# Editing an antibody Fv against Shigella flexneri BssR

The surface covered by the starting antibody lay on the biofilm regulator BssR from Shigella flexneri, where the N-terminal tip and first helix met the C-terminal end of the chain. It mixed exposed hydrophobic side chains with charges of both signs.

Target sequence: MFVDRQRIDLLNRLIDARVDLAAYVQLRKAKGYMSVSESNHLRDNFFKLNRELHDKSLRLNLHLDQEEWSALHHAEEALATAAVCLMSGHHDCPTVITVNADKLENCLMSLTLSIQSLQKHAMLEKA

Starting Fv: VH: EVQLVESGGGLVQPGRSLRLSCTASGFTLSNYEIDWVRQAPGKGLEWVAEIGKSSKGTHTEYAESVKGRFTISRDDSKSIVYLQMNSLRTEDTALYYCTRIDLRLADSKLYQVMGVWGKGTTVTVSS VL: DIQMTQSPSSVSASVGDRVTITCRASQSVDNKLNWYQQKPGKAPKLLIYKADTLESGVPSRFSGSGSGTDFTLTISSLQPEDFASYFCQQYDSDPWTFGGGTKVEME

The predicted pose of the binder on its target:
Amino acid sequence: MFVDRQRIDLLNRLIDARVDLAAYVQLRKAKGYMSVSESNHLRDNFFKLNRELHDKSLRLNLHLDQEEWSALHHAEEALATAAVCLMSGHHDCPTVITVNADKLENCLMSLTLSIQSLQKHAMLEKA
Amino acid sequence: EVQLVESGGGLVQPGRSLRLSCTASGFTLSNYEIDWVRQAPGKGLEWVAEIGKSSKGTHTEYAESVKGRFTISRDDSKSIVYLQMNSLRTEDTALYYCTRIDLRLADSKLYQVMGVWGKGTTVTVSS
Amino acid sequence: DIQMTQSPSSVSASVGDRVTITCRASQSVDNKLNWYQQKPGKAPKLLIYKADTLESGVPSRFSGSGSGTDFTLTISSLQPEDFASYFCQQYDSDPWTFGGGTKVEME
Repeated sequence: MFVDRQRIDLLNRLIDARVDLAAYVQLRKAKGYMSVSESNHLRDNFFKLNRELHDKSLRLNLHLDQEEWSALHHAEEALATAAVCLMSGHHDCPTVITVNADKLENCLMSLTLSIQSLQKHAMLEKA
Repeated sequence: EVQLVESGGGLVQPGRSLRLSCTASGFTLSNYEIDWVRQAPGKGLEWVAEIGKSSKGTHTEYAESVKGRFTISRDDSKSIVYLQMNSLRTEDTALYYCTRIDLRLADSKLYQVMGVWGKGTTVTVSS
Repeated sequence: DIQMTQSPSSVSASVGDRVTITCRASQSVDNKLNWYQQKPGKAPKLLIYKADTLESGVPSRFSGSGSGTDFTLTISSLQPEDFASYFCQQYDSDPWTFGGGTKVEME
């Protein structure tokens, strides 16, 4: 078992998710709506990562300090909230959805803070 | 300066035991994962064992070829990591390195490297 | 286990030559690939991490490229201190595995 390596892998996957969410929000704000296909794809990825994060945090529980646990919990909540938001918008036609950009931005902010906390924690232990 | 120095190698008969030491200087050993890597004469490198950071206490892993025979441990008060090698076989003949696992930050992600290596200590298992 | 196949196993070259070493993984390791240099009688030293990023203090004549399964280390103009063995190493999956090495020797 490679608990420290699992933490690094999980953190890097959260970073990828943040990049994807940021790109979606930027495009959504510029266009005013997004394709259902793109929105569903991102939603599915966030639900998958949310489930994996939840399962891995339970297995890692004895090896996490309070600050790490709190950051992972907030990331889990942000991913779940973003995923629900990505499927809860208005449809002007079957292939388009207008999602709540402000809610997605709040999720992006929460995810960013969680990632920063986890990165700082990992780097301080190495320094 | 950051340094790792291996010791305790030697010539032993099959079935016997040997304990290697990896002495750290220039950094706080308890903050780092330490791995053992071996190199058989004229061959490539093979990962042998790992021990996680002391703040997480007890994580160890072993290559399948040595599992059940080798035990890695640490004494952070002495800045030493040990590799206890029992039931030695001729195929364990190698130069044994200890290495410190470091993190590198690139593209907002963390990457793992074997950043510090010792000079190695030779173990020869022969009748 | 992920098998790492390096080629060539050895190369004879002269100072000033361009040397190319390849490393192939049996399955994708993304960009989780490091390159190490090992001079005779010395420990390995990190050259490149993340497949393409030079470690601090490594000369710019070294470069790395690739992702997934196919990776390349290039020395653009070989120097006398570059005669050594070079190893790739993946850390995407346990156990971490190394290529068999490439010995760069004087012609």

HC and LC mark residues of the antibody's heavy and light chains, and residues without either label belong to the target. Numbering is sequential along each chain. All structures and binding effects here were computed and would need experimental confirmation.

In the starting model, HC E33, HC D35, HC E50 and LC D94 formed salt bridges with target R5. CDR-H3 lay along the first helix, with HC L103 and HC L110 against I8 and HC K109 paired with D16.

## 1. HC Q112E

As a result of HC Q112E, predicted affinity decreased. The CDR-H3 glutamine had only grazed target R5. An acid near an arginine might seem attractive, but this candidate could not be placed reliably on the target, so no new contacts were available to explain the loss. The starting design was retained.

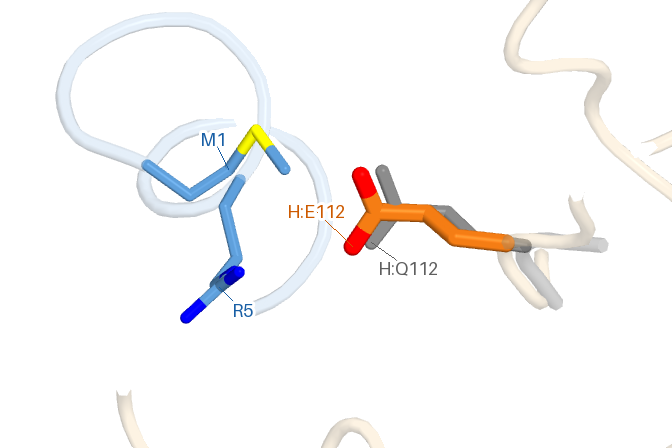
HC Q112E is shown with target M1 and R5, with the old side chain in gray, the new one in orange and target residues in blue. Only one of the repeated predictions is pictured each time, with dashes for its possible hydrogen bonds; the discussion ignores those that don't recur across predictions.

## 2. HC S55R

With HC S55R, the antibody was predicted to bind slightly better. The CDR-H2 serine had scarcely reached target E125, whereas arginine formed salt bridges with D4, E68 and E125. A long, positive side chain probably suited this acidic cluster, although the like charge of nearby R7 may have limited the benefit. The edit was carried forward.

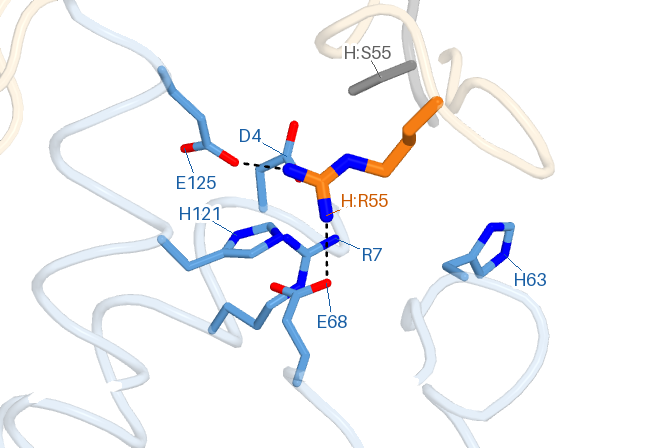
HC S55R is shown with target D4, R7, E68 and E125.

## 3. HC Y32R, HC L103E and HC L110H

For HC Y32R, HC L103E and HC L110H together, the affinity prediction was an improvement over the best design so far. In CDR-H1, HC R32 exchanged the tyrosine's contact with target K126 for packing against M123 and a salt bridge with E125.

In CDR-H3, HC E103 kept the leucine's contacts with I8 and A122, paired with R7 despite the nearby acid D4, and made backbone-to-backbone hydrogen bonds with M123 and E125. HC H110 left I8 for L11, Q119 and L124, kept the backbone hydrogen bond to N12 and added a hydrogen bond to Q119. Combining polar bonds with packing may have helped, but this candidate could not separate the edits. All three were kept.

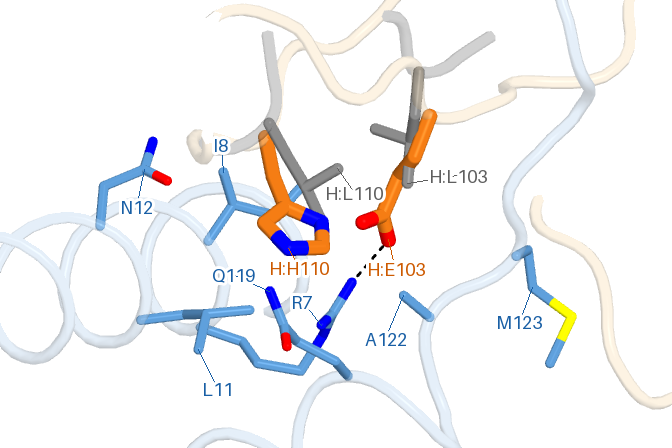
HC L110H and HC L103E are shown with target R7, I8, L11, N12, Q119 and M123.

## 4. HC R32Y

The predicted effect of the reversion HC R32Y on binding was neutral. Arginine's contact with target M123 and salt bridge with E125 gave way to tyrosine packing against L124 and hydrogen bonding to the E125 backbone. These appeared to be comparable ways of holding the C-terminal tail, suggesting that the charge was dispensable. HC R32 stayed.

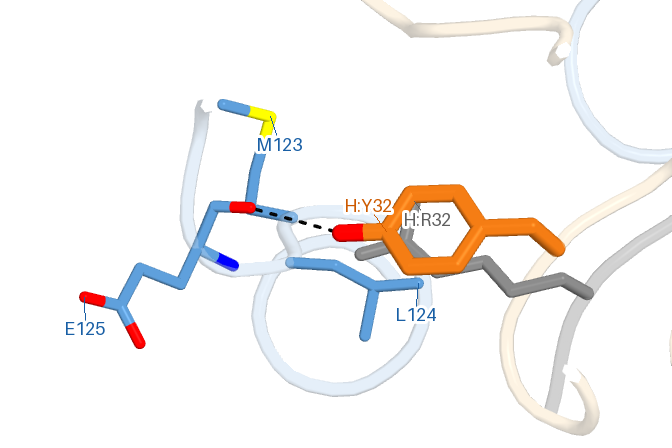
HC R32Y is shown with target M123, L124 and E125.

## 5. LC D94S

After LC D94S, computed affinity held. This CDR-L3 position lost its salt bridge with target R5, and the serine rested against M1 and F2. Either the bridge contributed little or the new packing made up for it. The edit was not adopted.

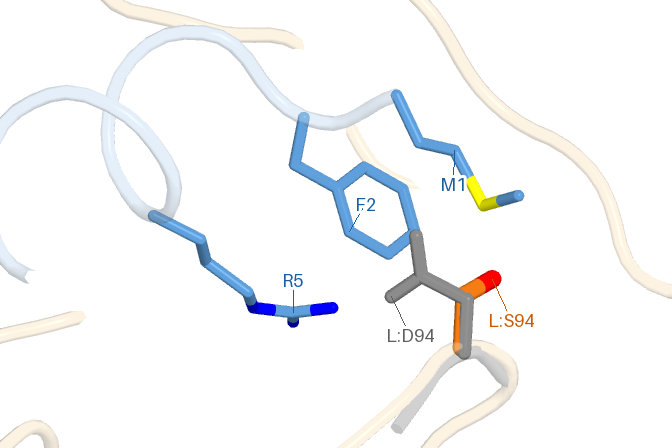
LC D94S is shown with target M1, F2 and R5.

## 6. HC M114I

With HC M114I, the antibody ended up binding better in the prediction. Neither methionine nor isoleucine at this CDR-H3 position touched the target consistently. Elsewhere in the loop, HC E103 gained packing against target M123 and a hydrogen bond to its backbone. The stiffer, branched isoleucine may have helped position the loop, though no direct contact explained the gain. The edit was carried forward.

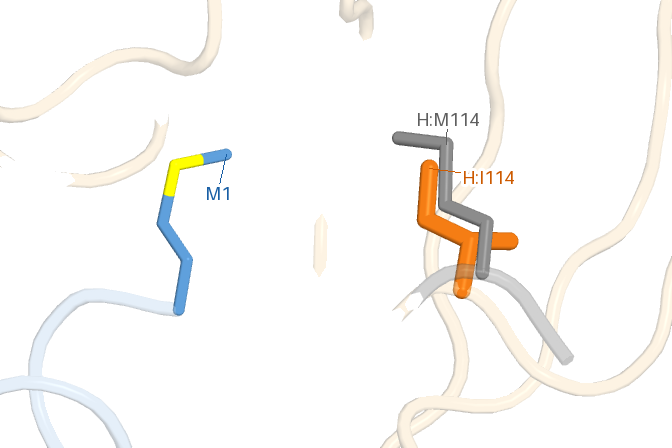
HC M114I is shown with target M1.

## 7. HC R55Y

For HC R55Y, predicted affinity declined from the best design so far. By now the arginine lay against target H63 and L64, hydrogen bonded to the H63 backbone and formed a salt bridge with E68. Tyrosine packed against L64 and D65 and bonded to the backbones of L64 and Q66. Those neutral contacts apparently could not replace the charge pairing, and HC R55 was retained.

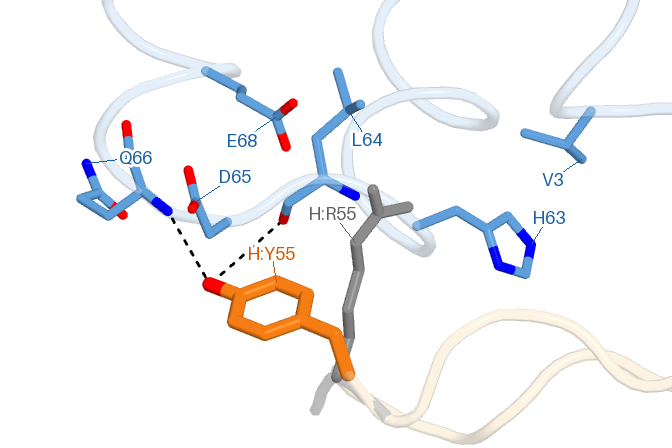
HC R55Y is shown with target H63, L64, D65, Q66 and E68.

## 8. LC S93D

The modelled effect of LC S93D on binding was neutral. The CDR-L3 serine had no lasting contact with the target, and aspartate only brushed R5 without forming a salt bridge. The position was probably too peripheral for the added charge to matter. The edit was set aside.

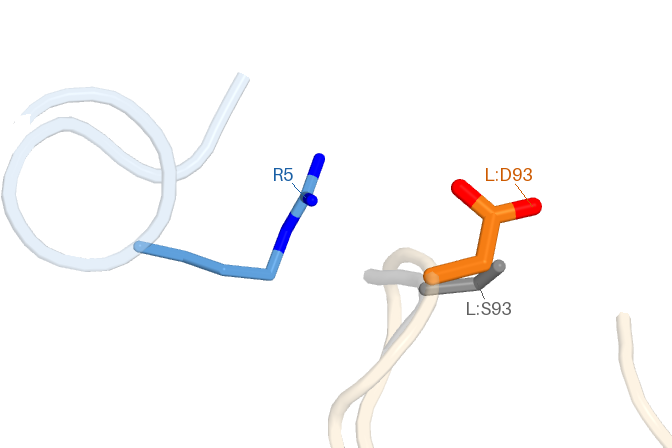
LC S93D is shown with target R5.

## 9. HC E33D, HC G57F and HC D102W

With HC E33D, HC G57F and HC D102W combined, predicted affinity held. HC D33 exchanged the glutamate's hydrogen bond to the target M1 backbone for contacts with F2, V3 and D4, remaining close to the negative charge of D4. HC F57 lost the glycine's backbone hydrogen bond to H63 and leaned on L60. HC W102 covered E125, K126 and A127, on a tail the aspartate had only skimmed.

The antibody also shifted, losing the salt bridges from HC R32 to E125 and from HC R55 to E68. Gains and losses may have cancelled. None of the edits was kept.

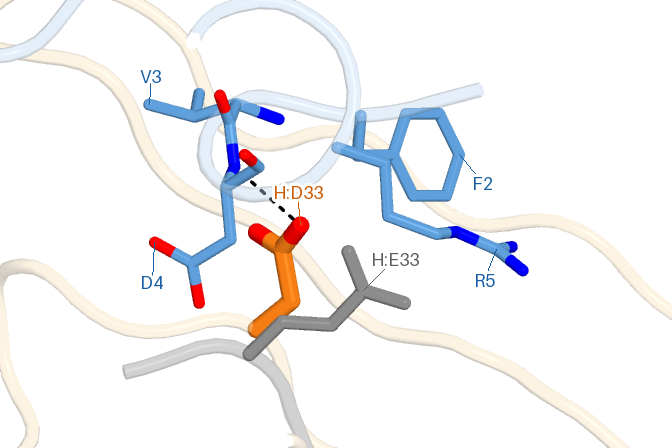
HC E33D is shown with target F2, V3, D4 and R5, with the old binder laid onto the new pose.

## 10. HC H110L

With the reversion HC H110L, the antibody was predicted to bind far worse. Leucine kept the contact with target L11 and the backbone hydrogen bond to N12, and it returned to I8. However, it lost the histidine's hydrogen bond to Q119 and its packing against Q119 and L124, and the pose shifted.

This isolated one edit from candidate 3 and suggested that histidine mattered because it spanned the first helix and the C-terminal region. HC H110 stayed.

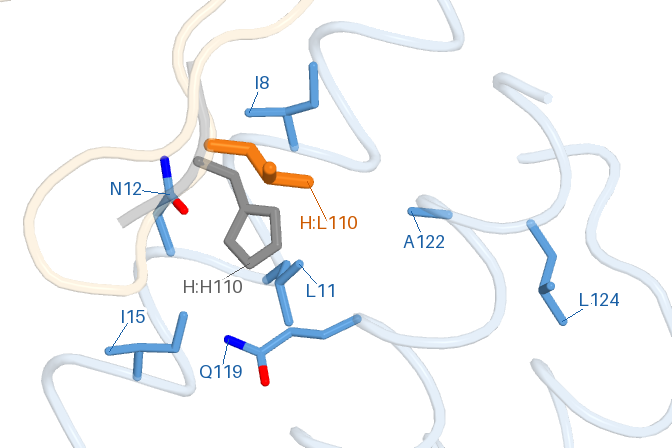
HC H110L is shown with target I8, L11, N12, Q119 and L124.

## 11. HC G57F, HC R100G and HC K109R

For HC G57F, HC R100G and HC K109R together, computed affinity fell below that of the best design so far. HC F57 kept the backbone hydrogen bond to target H63 and added packing against L62. HC G100 gave up the arginine's faint contact with the tail. HC R109 preserved the lysine's contact with N12 and salt bridge with D16 while also reaching I15.

The pose moved, and HC E103 lost its backbone pairing with M123. A looser hold on the tail may have been responsible, but no single edit could be blamed. All three were dropped.

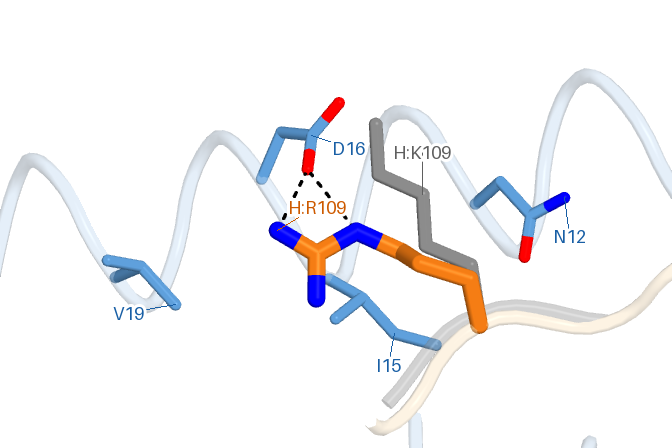
HC K109R is shown with target N12, I15, D16 and V19.

## 12. HC R55G

The predicted effect of HC R55G on binding was strongly detrimental. The salt bridge with target E68, the packing against H63 and L64 and the bond to the H63 backbone all disappeared. Glycine only grazed L60, N61 and H63, and the antibody adopted a different pose. Arginine probably anchored CDR-H2, and glycine's flexibility may have compounded its removal. The edit was discarded.

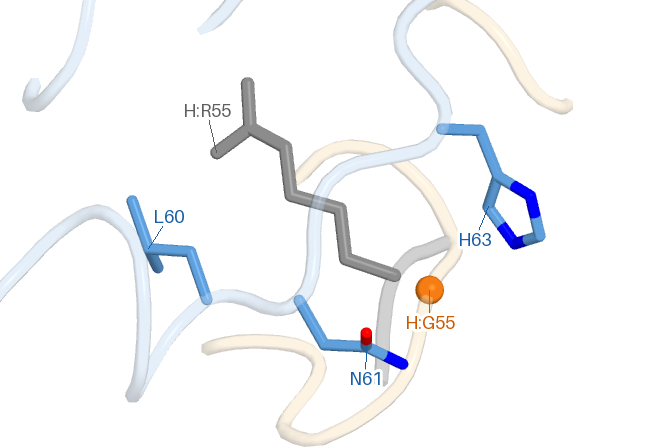
HC R55G is shown with target L60, N61 and H63, with the old binder laid onto the new pose.

## 13. HC H110Y

As a result of HC H110Y, modelled affinity decreased. Tyrosine retained the histidine's contacts, including the hydrogen bond to target Q119. It added packing against I15 and E125 and bonds to the backbones of E125 and A127. Yet the antibody shifted, with HC R32 losing its M123 packing and E125 salt bridge and HC R55 its bond to H63. The larger ring seemed to gain local contacts at the expense of the wider fit, and histidine was retained.

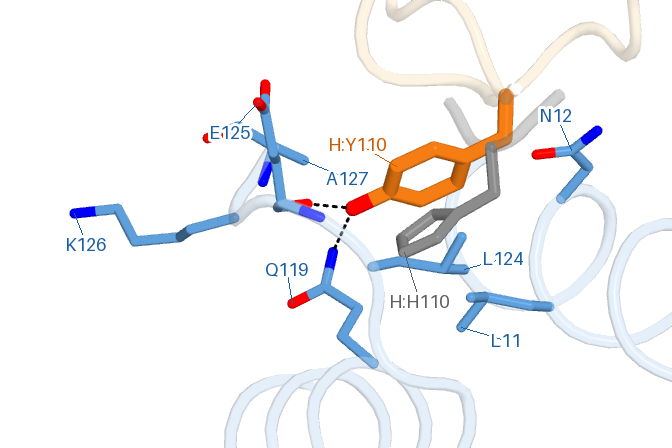
HC H110Y is shown with target L11, N12, Q119, L124, E125 and A127.

## 14. HC F27Y

With HC F27Y, the antibody was expected to bind about as well as before. The CDR-H1 phenylalanine had lightly touched target E125, and tyrosine made similarly slight contact with A127. At the rim of the interface, the extra hydroxyl appeared to have little to offer. The edit was not carried forward.

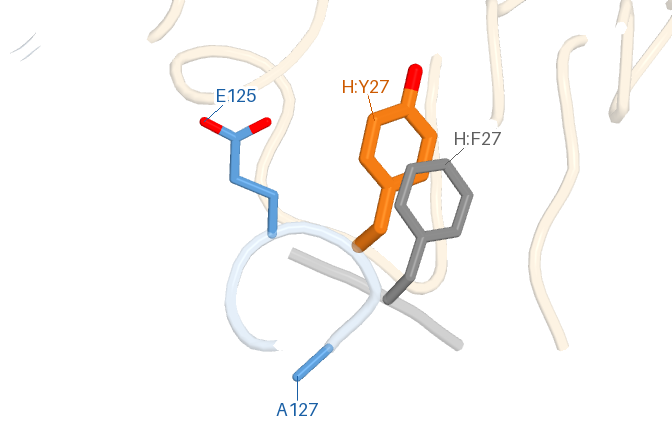
HC F27Y is shown with target E125 and A127.

## 15. HC H59W

For HC H59W, the affinity prediction was a decline from the best design so far. The CDR-H2 histidine had sat against target V3 and H63, and tryptophan kept both while adding D4. The pose shifted, costing HC R32 its M123 packing and E125 salt bridge and HC R55 its bond to H63. As in candidate 13, extra bulk may have displaced contacts elsewhere. HC H59 stayed.

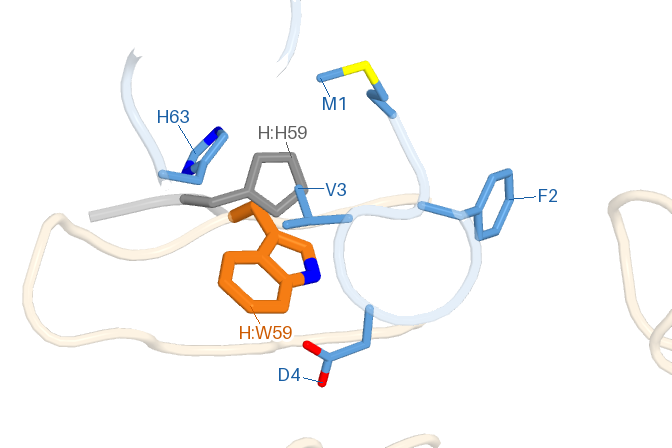
HC H59W is shown with target V3, D4 and H63.

## 16. HC R32H

The computed effect of HC R32H on binding was detrimental. Histidine still lay against target E125, but it replaced the salt bridge with a hydrogen bond and no longer reached M123. HC E103 also lost its hydrogen bonds to M123 and its packing against A122. Arginine and tyrosine had each reached a hydrophobic tail residue, so histidine's shorter reach was a likelier cause than charge alone. HC R32 was retained.

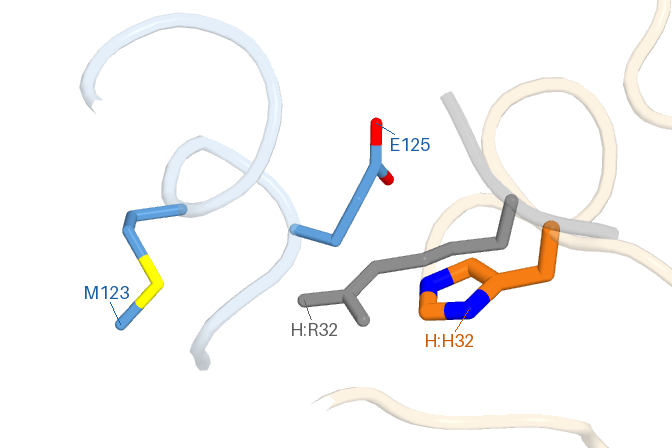
HC R32H is shown with target M123 and E125.

## 17. HC E33T, HC G57I and HC H110L

As a result of HC E33T, HC G57I and HC H110L, predicted affinity decreased sharply. HC T33 lost the bond to the target M1 backbone but touched F2 and replaced a like-charge approach to D4 with a hydrogen bond. HC I57 packed against H63 instead of bonding to it. HC L110 again lost Q119 and L124, and in the shifted pose HC E103 lost its salt bridge with R7.

Given candidate 10, the leucine could have accounted for much of the drop, while the effects of the other edits remained unresolved. None was kept.

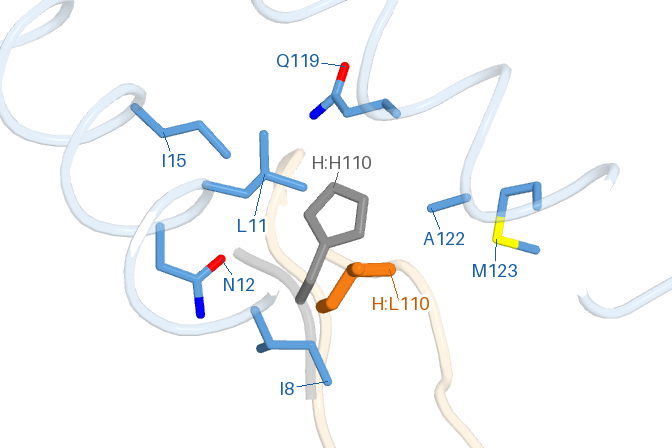
HC H110L is shown with target I8, L11, N12, Q119 and M123.

## 18. LC D94Q

With LC D94Q, the antibody was predicted to bind slightly better. Aspartate had packed against target M1, F2 and R5 and formed a salt bridge with R5, whereas glutamine touched only F2. Elsewhere, HC E33 gained contact with M123, HC K56 with H63 and HC H59 with M1. As with serine here, the bridge seemed expendable, and the small gain may have come from the heavy chain settling differently. The edit was kept.

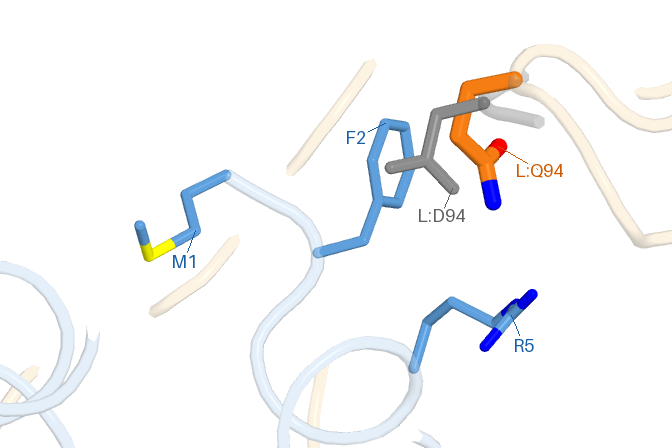
LC D94Q is shown with target M1, F2 and R5.

## The resulting design

Candidate 18 was the best design overall, carrying HC Y32R, HC S55R, HC L103E, HC L110H, HC M114I and LC D94Q. It was predicted to bind far better than the starting Fv, and its interface was modelled with confidence.

Final Fv: VH: EVQLVESGGGLVQPGRSLRLSCTASGFTLSNREIDWVRQAPGKGLEWVAEIGKSRKGTHTEYAESVKGRFTISRDDSKSIVYLQMNSLRTEDTALYYCTRIDERLADSKHYQVIGVWGKGTTVTVSS VL: DIQMTQSPSSVSASVGDRVTITCRASQSVDNKLNWYQQKPGKAPKLLIYKADTLESGVPSRFSGSGSGTDFTLTISSLQPEDFASYFCQQYDSQPWTFGGGTKVEME

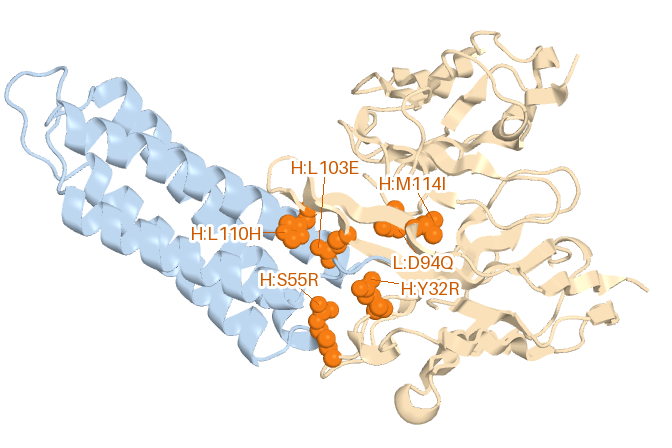
The whole final complex is shown with the target in pale blue, the binder in pale orange and side chains that differ from the start as orange spheres.

## What the predictions favored against BssR

The clearest preferences were at HC 110 and HC 55. At HC 110, the predictions favored histidine, a compact polar ring that hydrogen bonded to target Q119 while packing against L11 and L124. At HC 55, they favored arginine, long and positive enough to pair with D4 and E68 while lying along H63 and L64.

At the tail, HC 32 did about equally well with arginine or tyrosine, each able to reach M123 or L124 while bonding to E125. HC E103 linked R7 to M123 and HC K109 paired with D16, although neither was tested alone. Isoleucine was preferred at HC 114 without steady target contact, and neutral glutamine was slightly preferred at LC 94, beside F2.

The predictions argued most strongly against leucine at HC 110 and glycine at HC 55. They also disfavored tyrosine at either position, tryptophan at HC 59 and histidine at HC 32, while adding acids near R5 brought no gain. Overall, they favored side chains that let the first helix, the H63 loop and the tail be held together, over larger rings that added local contacts but shifted the antibody.